# Designing a minibinder against a betaproteobacterial peptidyl-prolyl cis-trans isomerase

A hydrophobic pocket with a charged rim poses a double problem: a binder must fit its nonpolar surface while compensating nearby polar groups for the water they lose. The site on this peptidyl-prolyl cis-trans isomerase from Betaproteobacteria combined aromatic and aliphatic side chains with acidic and basic ones.

Target sequence: MNRAAALGPADQGQRSLGRLLCLAALAAWLLPTQAQAQAPAPAPATGAAPAAPEPLKMGSPRTLPNGVEVTLTRAGRAPLSYPAATDSVKVHYEGTFEDGRVFDSSYERKQPATFPLNRVIPCWTQGVQQIPVGGAATLLCPAATAYGERGAGGGKIPPNTPLRFKVELLEIVGR

Starting binder sequence: DDEGNLYYSPLEFMMIIKEFLKENKDKVDYENIDYEKLMSDFEKWLDENGEKYSEKAAKEFLKMKLKEWREAQ

The two are predicted to dock like this:
């Protein structure tokens, strides 16, 4: 087999890189569900969407298994509704370095942005799911959940740089 | 990551747009840009050209869009 990737070398081309990274990322995403034995077994009779996260307490950070820290800064609209990883979300956001310099801001563009949560950095994929519609939060992203050793933005985000985001969840597209 | 092969981040594209508009500030009124449409058009352009996301591809796309915007005026 592969000791870790019996199939990995055979699926070269790097166009399918996602297979190996997805498995590693999925392990990180699945650990909270699998390692958290207290996660309730879904009630099959409910017919509801995937279980919503427990609401955050305003101002109290929640540290996710991937190290992302989420702090709710504005309560959502009742009844609370949360995006899933498969949703697209419409947000206002501002990204800053630890020293406070802004590297990107939808407020500067005066337009919200819409992103599919399964195609953004892992910090957002996991962190924005903790924000109810109408709410806002601060995300503290360890570098590994942001752009890692590669960096991004033509050098604007250096390698191994943790990032901070303020995110307002305006709506879940199509819901 | 393998150099952005199929690994695409719309957040990263937004940062590239910001830098591109900064460099071309005198040529484009960035307040009238529909960023959602621009992102959708870039994804479509990648698919149509059989290209994968990269900073180079994003910059090529934006140079083309700048040319189109000037010619449409």
């Amino acid at each position: 087999m592969n000791r870790a990737a019996a199939l990995g070398p055979a699926d070269q081309g790097q166009r399918s890189l996602g297979r190996l990274l997805c498995l590693a990322a999925l392990a990180a995403w699945l650990l909270p569900t699998q390692a958290q034995a207290q996660a309730p077994a879904p009630a099959p009779a409910t017919g509801a969407a995937p279980a919503a996260p427990e609401p955050l307490k305003m101002g109290s950070p929640r540290t996710l298994p991937n190290g992302v820290e989420v702090t709710l800064t504005r309560a959502g609209r009742a009844p609370l509704s949360y995006p899933a990883a498969t949703d697209s979300v419409k947000v206002h956001y501002e990204g800053t370095f630890e020293d406070g310099r802004v590297f990107d801001s939808s407020y500067e563009r005066k337009q919200p942005a819409t992103f599919p949560l399964n195609r953004v950095i892992p910090c957002w994929t996991q962190g924005v799911q903790q924000i109810p519609v109408g709410g806002a939060a601060t995300l503290l992203c360890p570098a590994a959940t942001a752009y890692g050793e590669r960096g991004a933005g033509g050098g604007k985000i250096p390698p191994n740089t943790p990032l901070r985001f303020k995110v307002e969840l305006l709506e879940i597209v199509g819901r | 990551d393998d150099e952005g092969n199929l690994y695409y981040s719309p957040l990263e594209f937004m940062m590239i747009i910001k830098e591109f508009l900064k460099e071309n500030k005198d040529k484009v009124d960035y307040e009238n840009i529909d960023y959602e449409k621009l992102m959708s058009d870039f994804e479509k352009w990648l698919d149509e050209n059989g290209e994968k996301y990269s900073e180079k591809a994003a910059k090529e796309f934006l140079k083309m869009k700048l040319k189109e915007w000037r010619e449409a005026q």

The binder had 73 residues, so any higher residue number belongs to the target. Each candidate was made from the best design so far and compared with it. Every structure and binding outcome described here was computed rather than measured.

1. With Ser9→Asp, binding to the target was predicted to be better. Serine in this binder loop had only grazed target Arg119 and Tyr147, whereas aspartate lay against Tyr147 and hydrogen-bonded to it. Binder Glu12 also gained a backbone hydrogen bond to Tyr147, suggesting that the carboxylate helped seat the start of helix 1. The edit was kept.

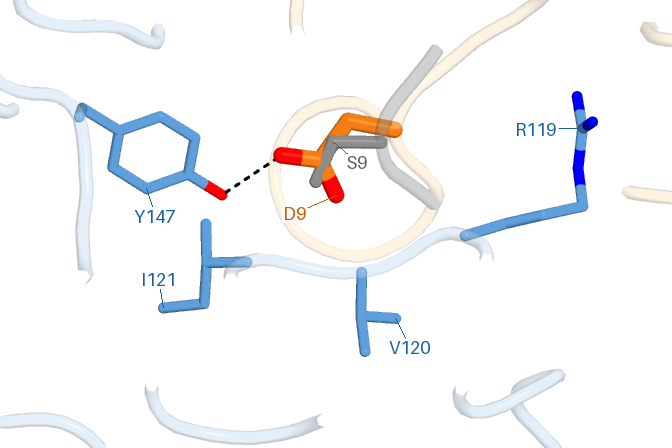
Ser9→Asp near target Arg119 and Tyr147, with the old side chain gray, the new one orange and target residues blue. The close-ups each come from a single predicted structure, whose polar contacts are dashed; a bond that most other predictions lack is treated as absent in the text.

2. The Met15→Leu variant was about equal to the best design so far in predicted binding. From helix 1, methionine had touched target Phe103, Asp104, Tyr147 and Ile157. The shorter leucine retained Phe103 and Ile157, so these hydrophobic contacts may have sufficed. Met15 stayed.

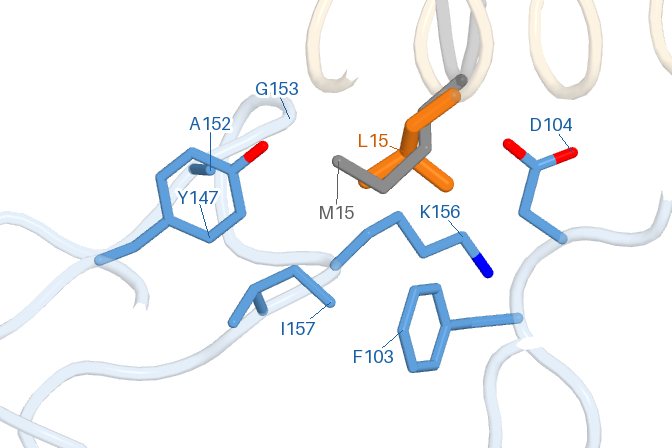
Met15→Leu among target Phe103, Asp104, Tyr147 and Ile157.

3. Following Glu36→Ile, predicted binding was greatly reduced. The helix 2 glutamate had rested against target Thr114 and hydrogen-bonded to it. Isoleucine, whose side chain cannot accept a hydrogen bond, found no lasting partner, which suggested that a polar anchor had been lost. The edit was discarded.

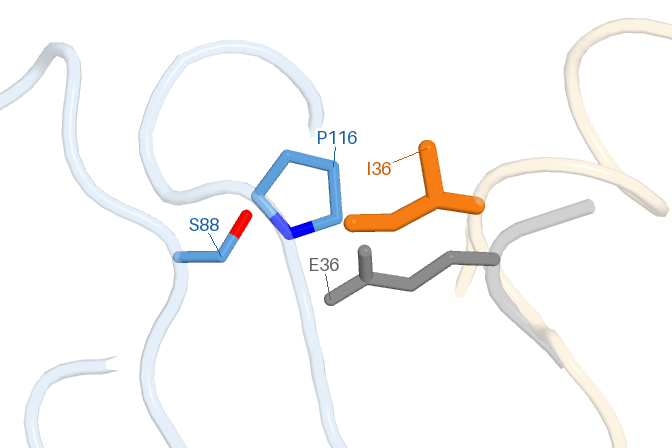
Glu36→Ile, with the old binder overlaid on the new pose and target Ser88 and Pro116 shown.

4. Pro10→Leu appeared detrimental to modelled binding. Proline, at the start of helix 1, had lain against target Phe115 and Val120. Leucine kept Phe115, exchanged Val120 for Pro116 and Arg119, and formed a hydrogen bond between its backbone and that of Arg119. Proline's rigidity may have been worth more than these additions, and it was retained.

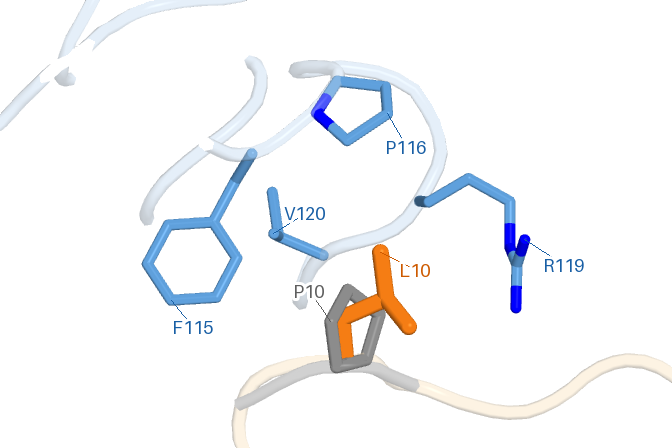
Pro10→Leu beside target Phe115, Pro116, Arg119 and Val120.

5. With Asn5→Glu, binding was expected to be comparable. Neither side chain in this binder loop engaged the target consistently, and although the pose shifted, no advantage followed. Asn5 remained.

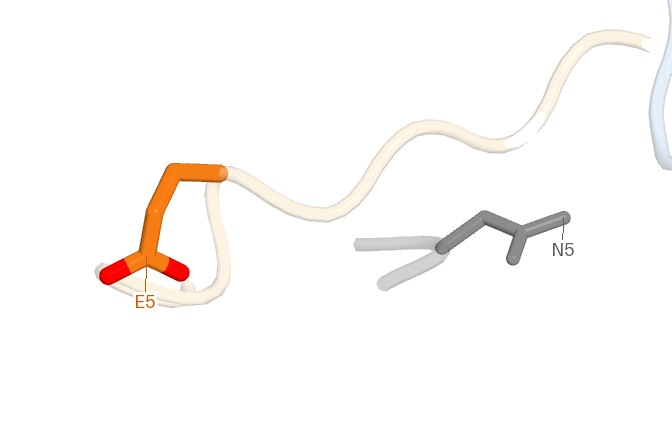
Asn5→Glu, with the old binder overlaid on the new pose and no target residue near enough to show.

6. The Asp9→Phe variant was predicted to be a far weaker binder than the best design so far. The loop lost its hydrogen bond to target Tyr147, and the ring found no stable contact in exchange. Binder Lys18 also came close to the like-charged target Lys156. Position 9 seemed to suit a small polar group, so aspartate stayed.

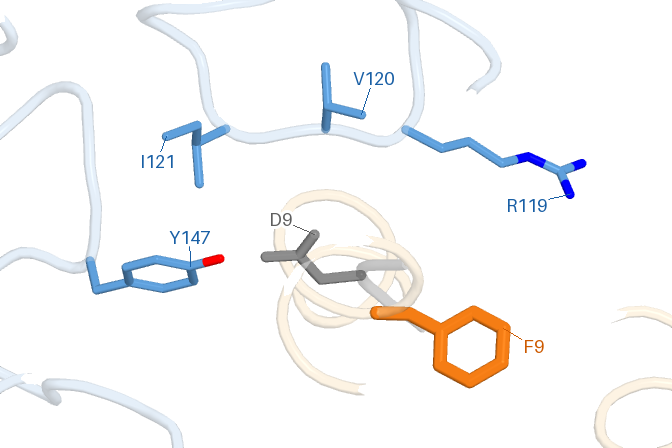
Asp9→Phe near target Arg119, Val120, Ile121 and Tyr147.

7. Following Met14→Asp, computed binding was sharply reduced. This helix 1 methionine had rested on target Arg109 and Phe115. The aspartate candidate could not be placed reliably, so its contacts offered no explanation, although burying a charge in place of a nonpolar chain was a plausible cost. The edit was dropped.

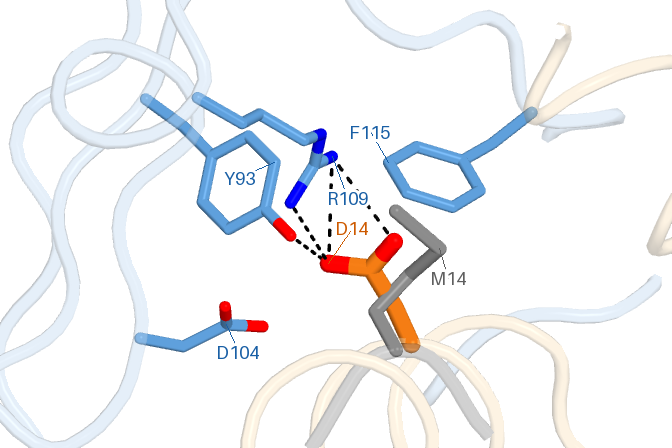
Met14→Asp with target Tyr93, Asp104, Arg109 and Phe115.

8. Pro10→Tyr appeared harmful to predicted binding. Like leucine, tyrosine gave up target Val120, touched Phe115, Pro116 and Arg119, and made a main-chain hydrogen bond to Arg119. Similar results from such different side chains pointed to the value of proline's compact ring, which was kept.

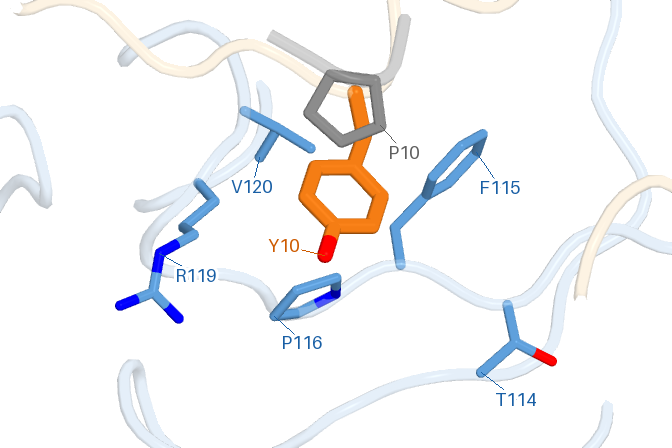
Pro10→Tyr beside target Phe115, Pro116, Arg119 and Val120.

9. With Tyr7→Trp, binding was predicted to be much the same. Either aromatic ring in this binder loop leaned on target Arg119, and the larger indole apparently added little. Tyr7 was retained.

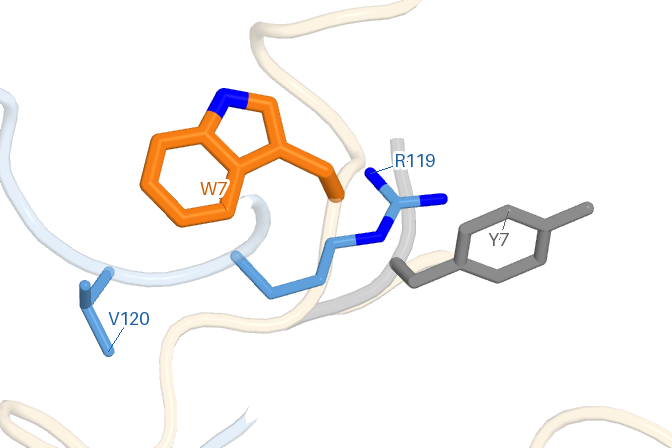
Tyr7→Trp next to target Arg119 and Val120.

10. The Lys18→Arg variant was modelled as a stronger binder than the best design so far. Arginine preserved the salt bridge from helix 1 to target Glu108, while also contacting Phe103 and hydrogen-bonding to its backbone. The broad guanidinium group probably served these partners together more readily than lysine's amine could. Among other shifts, binder Leu11 traded target Val120 for Phe165. The edit was carried forward.

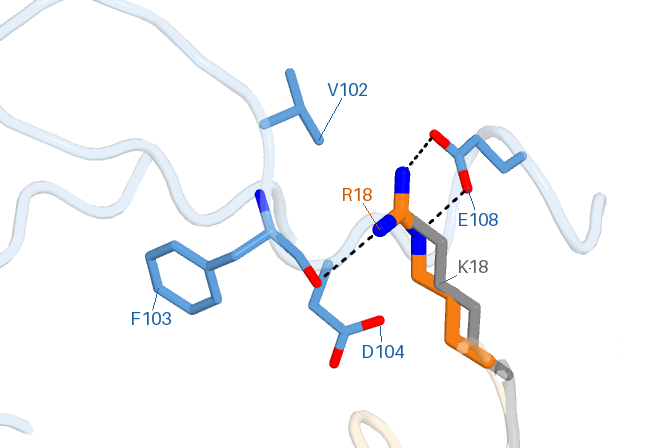
Lys18→Arg with target Val102, Phe103, Asp104 and Glu108.

11. Following Met14→Asp, now in the Arg18 background, predicted binding was again greatly reduced. Aspartate still touched target Phe115, and it formed a hydrogen bond to Tyr93 and a salt bridge with Arg109, but it sat near the negative Asp104. In helix 2, binder Glu36 lost its bond to the Thr114 backbone and Met39 left Phe115. Repulsion, desolvation and these losses probably outweighed the gains. Met14 stayed.

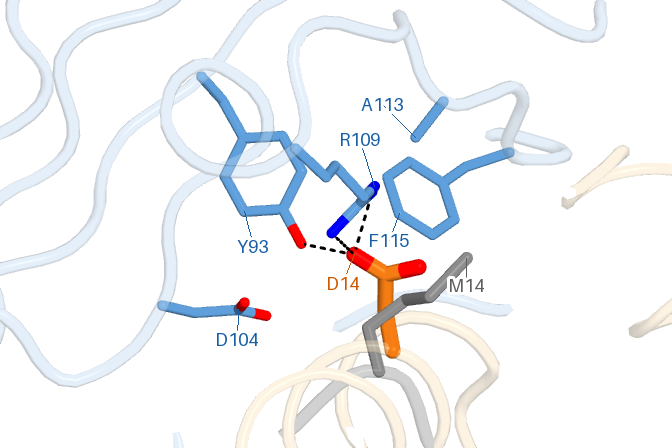
Met14→Asp among target Tyr93, Asp104, Arg109, Ala113 and Phe115.

12. Leu6→Glu appeared inconsequential for computed binding. The loop leucine had touched target Arg150, whereas glutamate made no persistent contact despite its complementary charge. The leucine contact thus seemed dispensable, but the edit was not adopted.

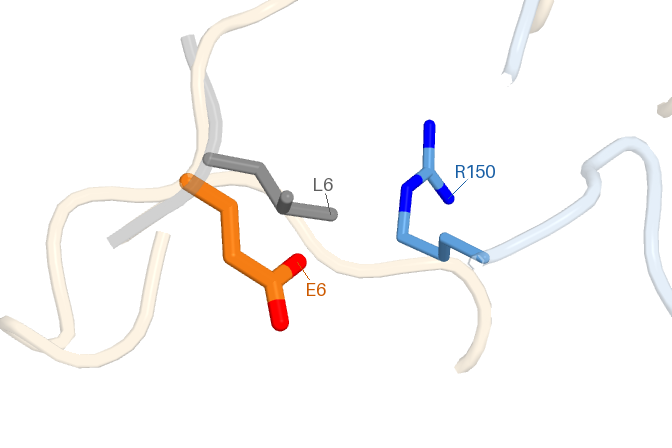
Leu6→Glu near target Arg150.

13. With Glu36→Pro, binding was expected to be poorer. Proline lost glutamate's hydrogen bonds to target Thr114 and its backbone, and binder Tyr35 lost its backbone bond to target Gln111. As with isoleucine, removing the carboxylate seemed to loosen helix 2. Glu36 was kept.

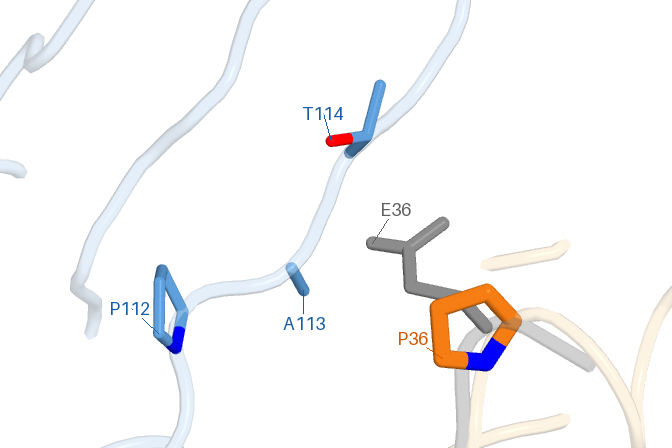
Glu36→Pro alongside target Pro112, Ala113 and Thr114.

14. The Arg18→Val variant was predicted to bind more weakly than the best design so far. Valine merely brushed target Arg109, giving up the Glu108 salt bridge and the interactions with Phe103. It presumably lacked both the reach and the charge for this part of the rim, and it was rejected.

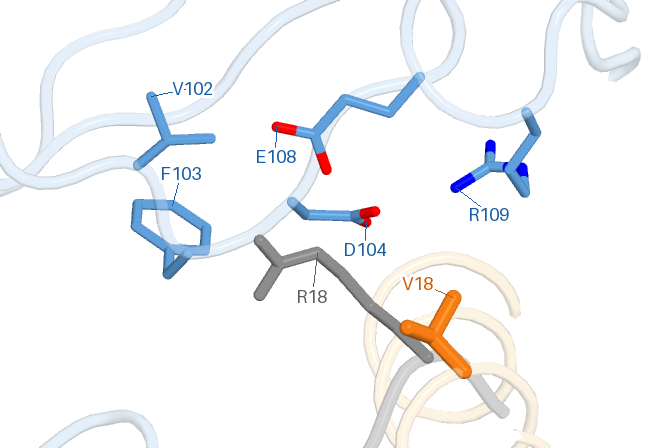
Arg18→Val with target Phe103, Glu108 and Arg109.

15. Following Ile17→Val, predicted binding was enhanced. Neither residue at this helix 1 position made sustained contact with the target, so the contacts did not explain the gain. The edit joined the best design so far.

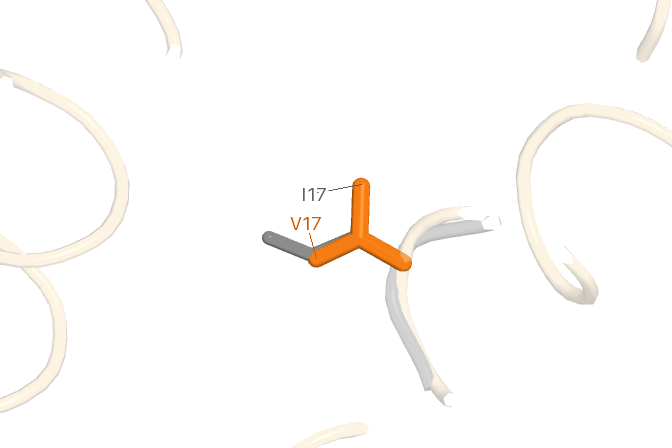
Ile17→Val, with no target residue near enough to show.

16. Asp34→Asn appeared to make little difference to modelled binding. Both residues in this binder loop only skimmed target Gln111, suggesting that the charge mattered little there. Asp34 remained.

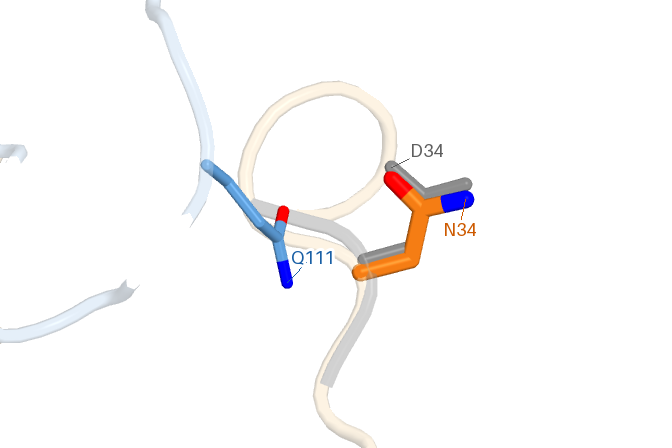
Asp34→Asn beside target Gln111.

17. With Tyr35→Glu, binding was predicted to be far poorer. The helix 2 tyrosine had lain against target Arg109 and Gln111, with a backbone hydrogen bond to the latter. Glutamate still touched both and gained a salt bridge with Arg109, but that hydrogen bond disappeared, as did the one from binder Glu36 to the Thr114 backbone. The ring may have held this segment in register. Tyr35 stayed.

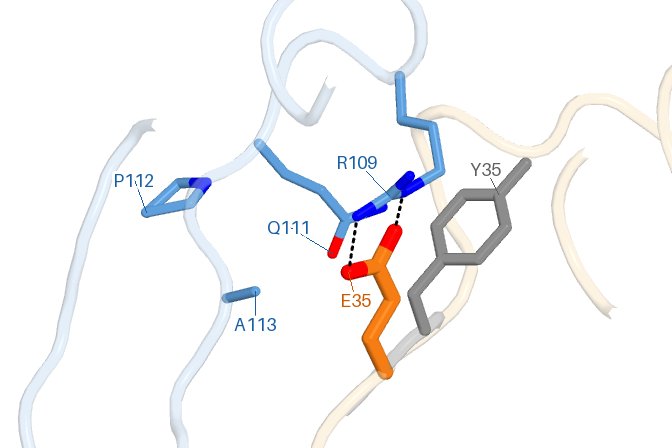
Tyr35→Glu near target Arg109, Gln111, Pro112 and Ala113.

18. The Arg18→Ile variant was computed to be a much weaker binder than the best design so far. Isoleucine made only glancing contact with target Asp104 and Arg109, and binder Glu19 lost contact with target Lys156. As with valine, the likely cause was losing the Glu108 and Phe103 interactions. Arg18 was retained.

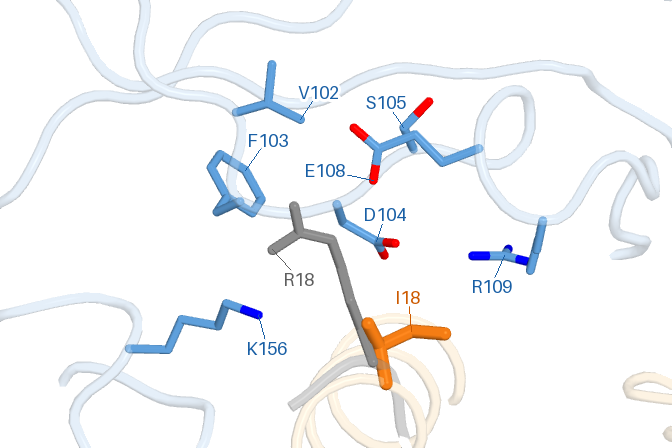
Arg18→Ile with target Phe103, Asp104, Glu108, Arg109 and Lys156.

The best design overall carried Ser9→Asp/Ile17→Val/Lys18→Arg. It was predicted to bind far better than the starting design, and its interface was modelled with confidence.

Final binder sequence: DDEGNLYYDPLEFMMIVREFLKENKDKVDYENIDYEKLMSDFEKWLDENGEKYSEKAAKEFLKMKLKEWREAQ

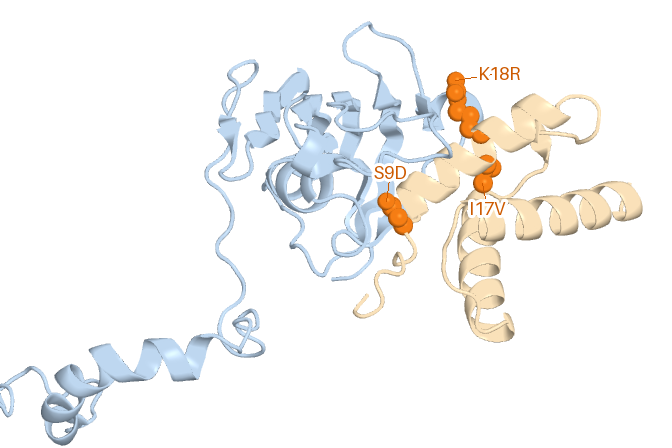
The final complex, with the target pale blue, the binder pale orange and the side chains that differ from the start as orange spheres.

Against this target, the predictions favored a nonpolar face on helix 1. Binder Pro10 and Met14 covered target Phe115, while methionine or leucine at position 15 met Phe103 and Ile157. Binder Leu11 sat among target Tyr93, Phe115, Ile121, Trp124 and Phe165, although no edit tested its importance.

Around that core, the predictions favored well-placed polar groups: a small acceptor at position 9 for target Tyr147, arginine at 18 for Glu108 and the Phe103 backbone, tyrosine at 35 against Arg109 and Gln111, and glutamate at 36 for Thr114. Valine was preferred to isoleucine at 17 for no evident reason, and binder loop positions 5, 6, 7 and 34 tolerated the edits tried.

The predictions disfavored bulky replacements at 9 and 10, nonpolar residues at 18 and 36, and carboxylates at 14 and 35, where even a new salt bridge to target Arg109 did not make up for what was lost.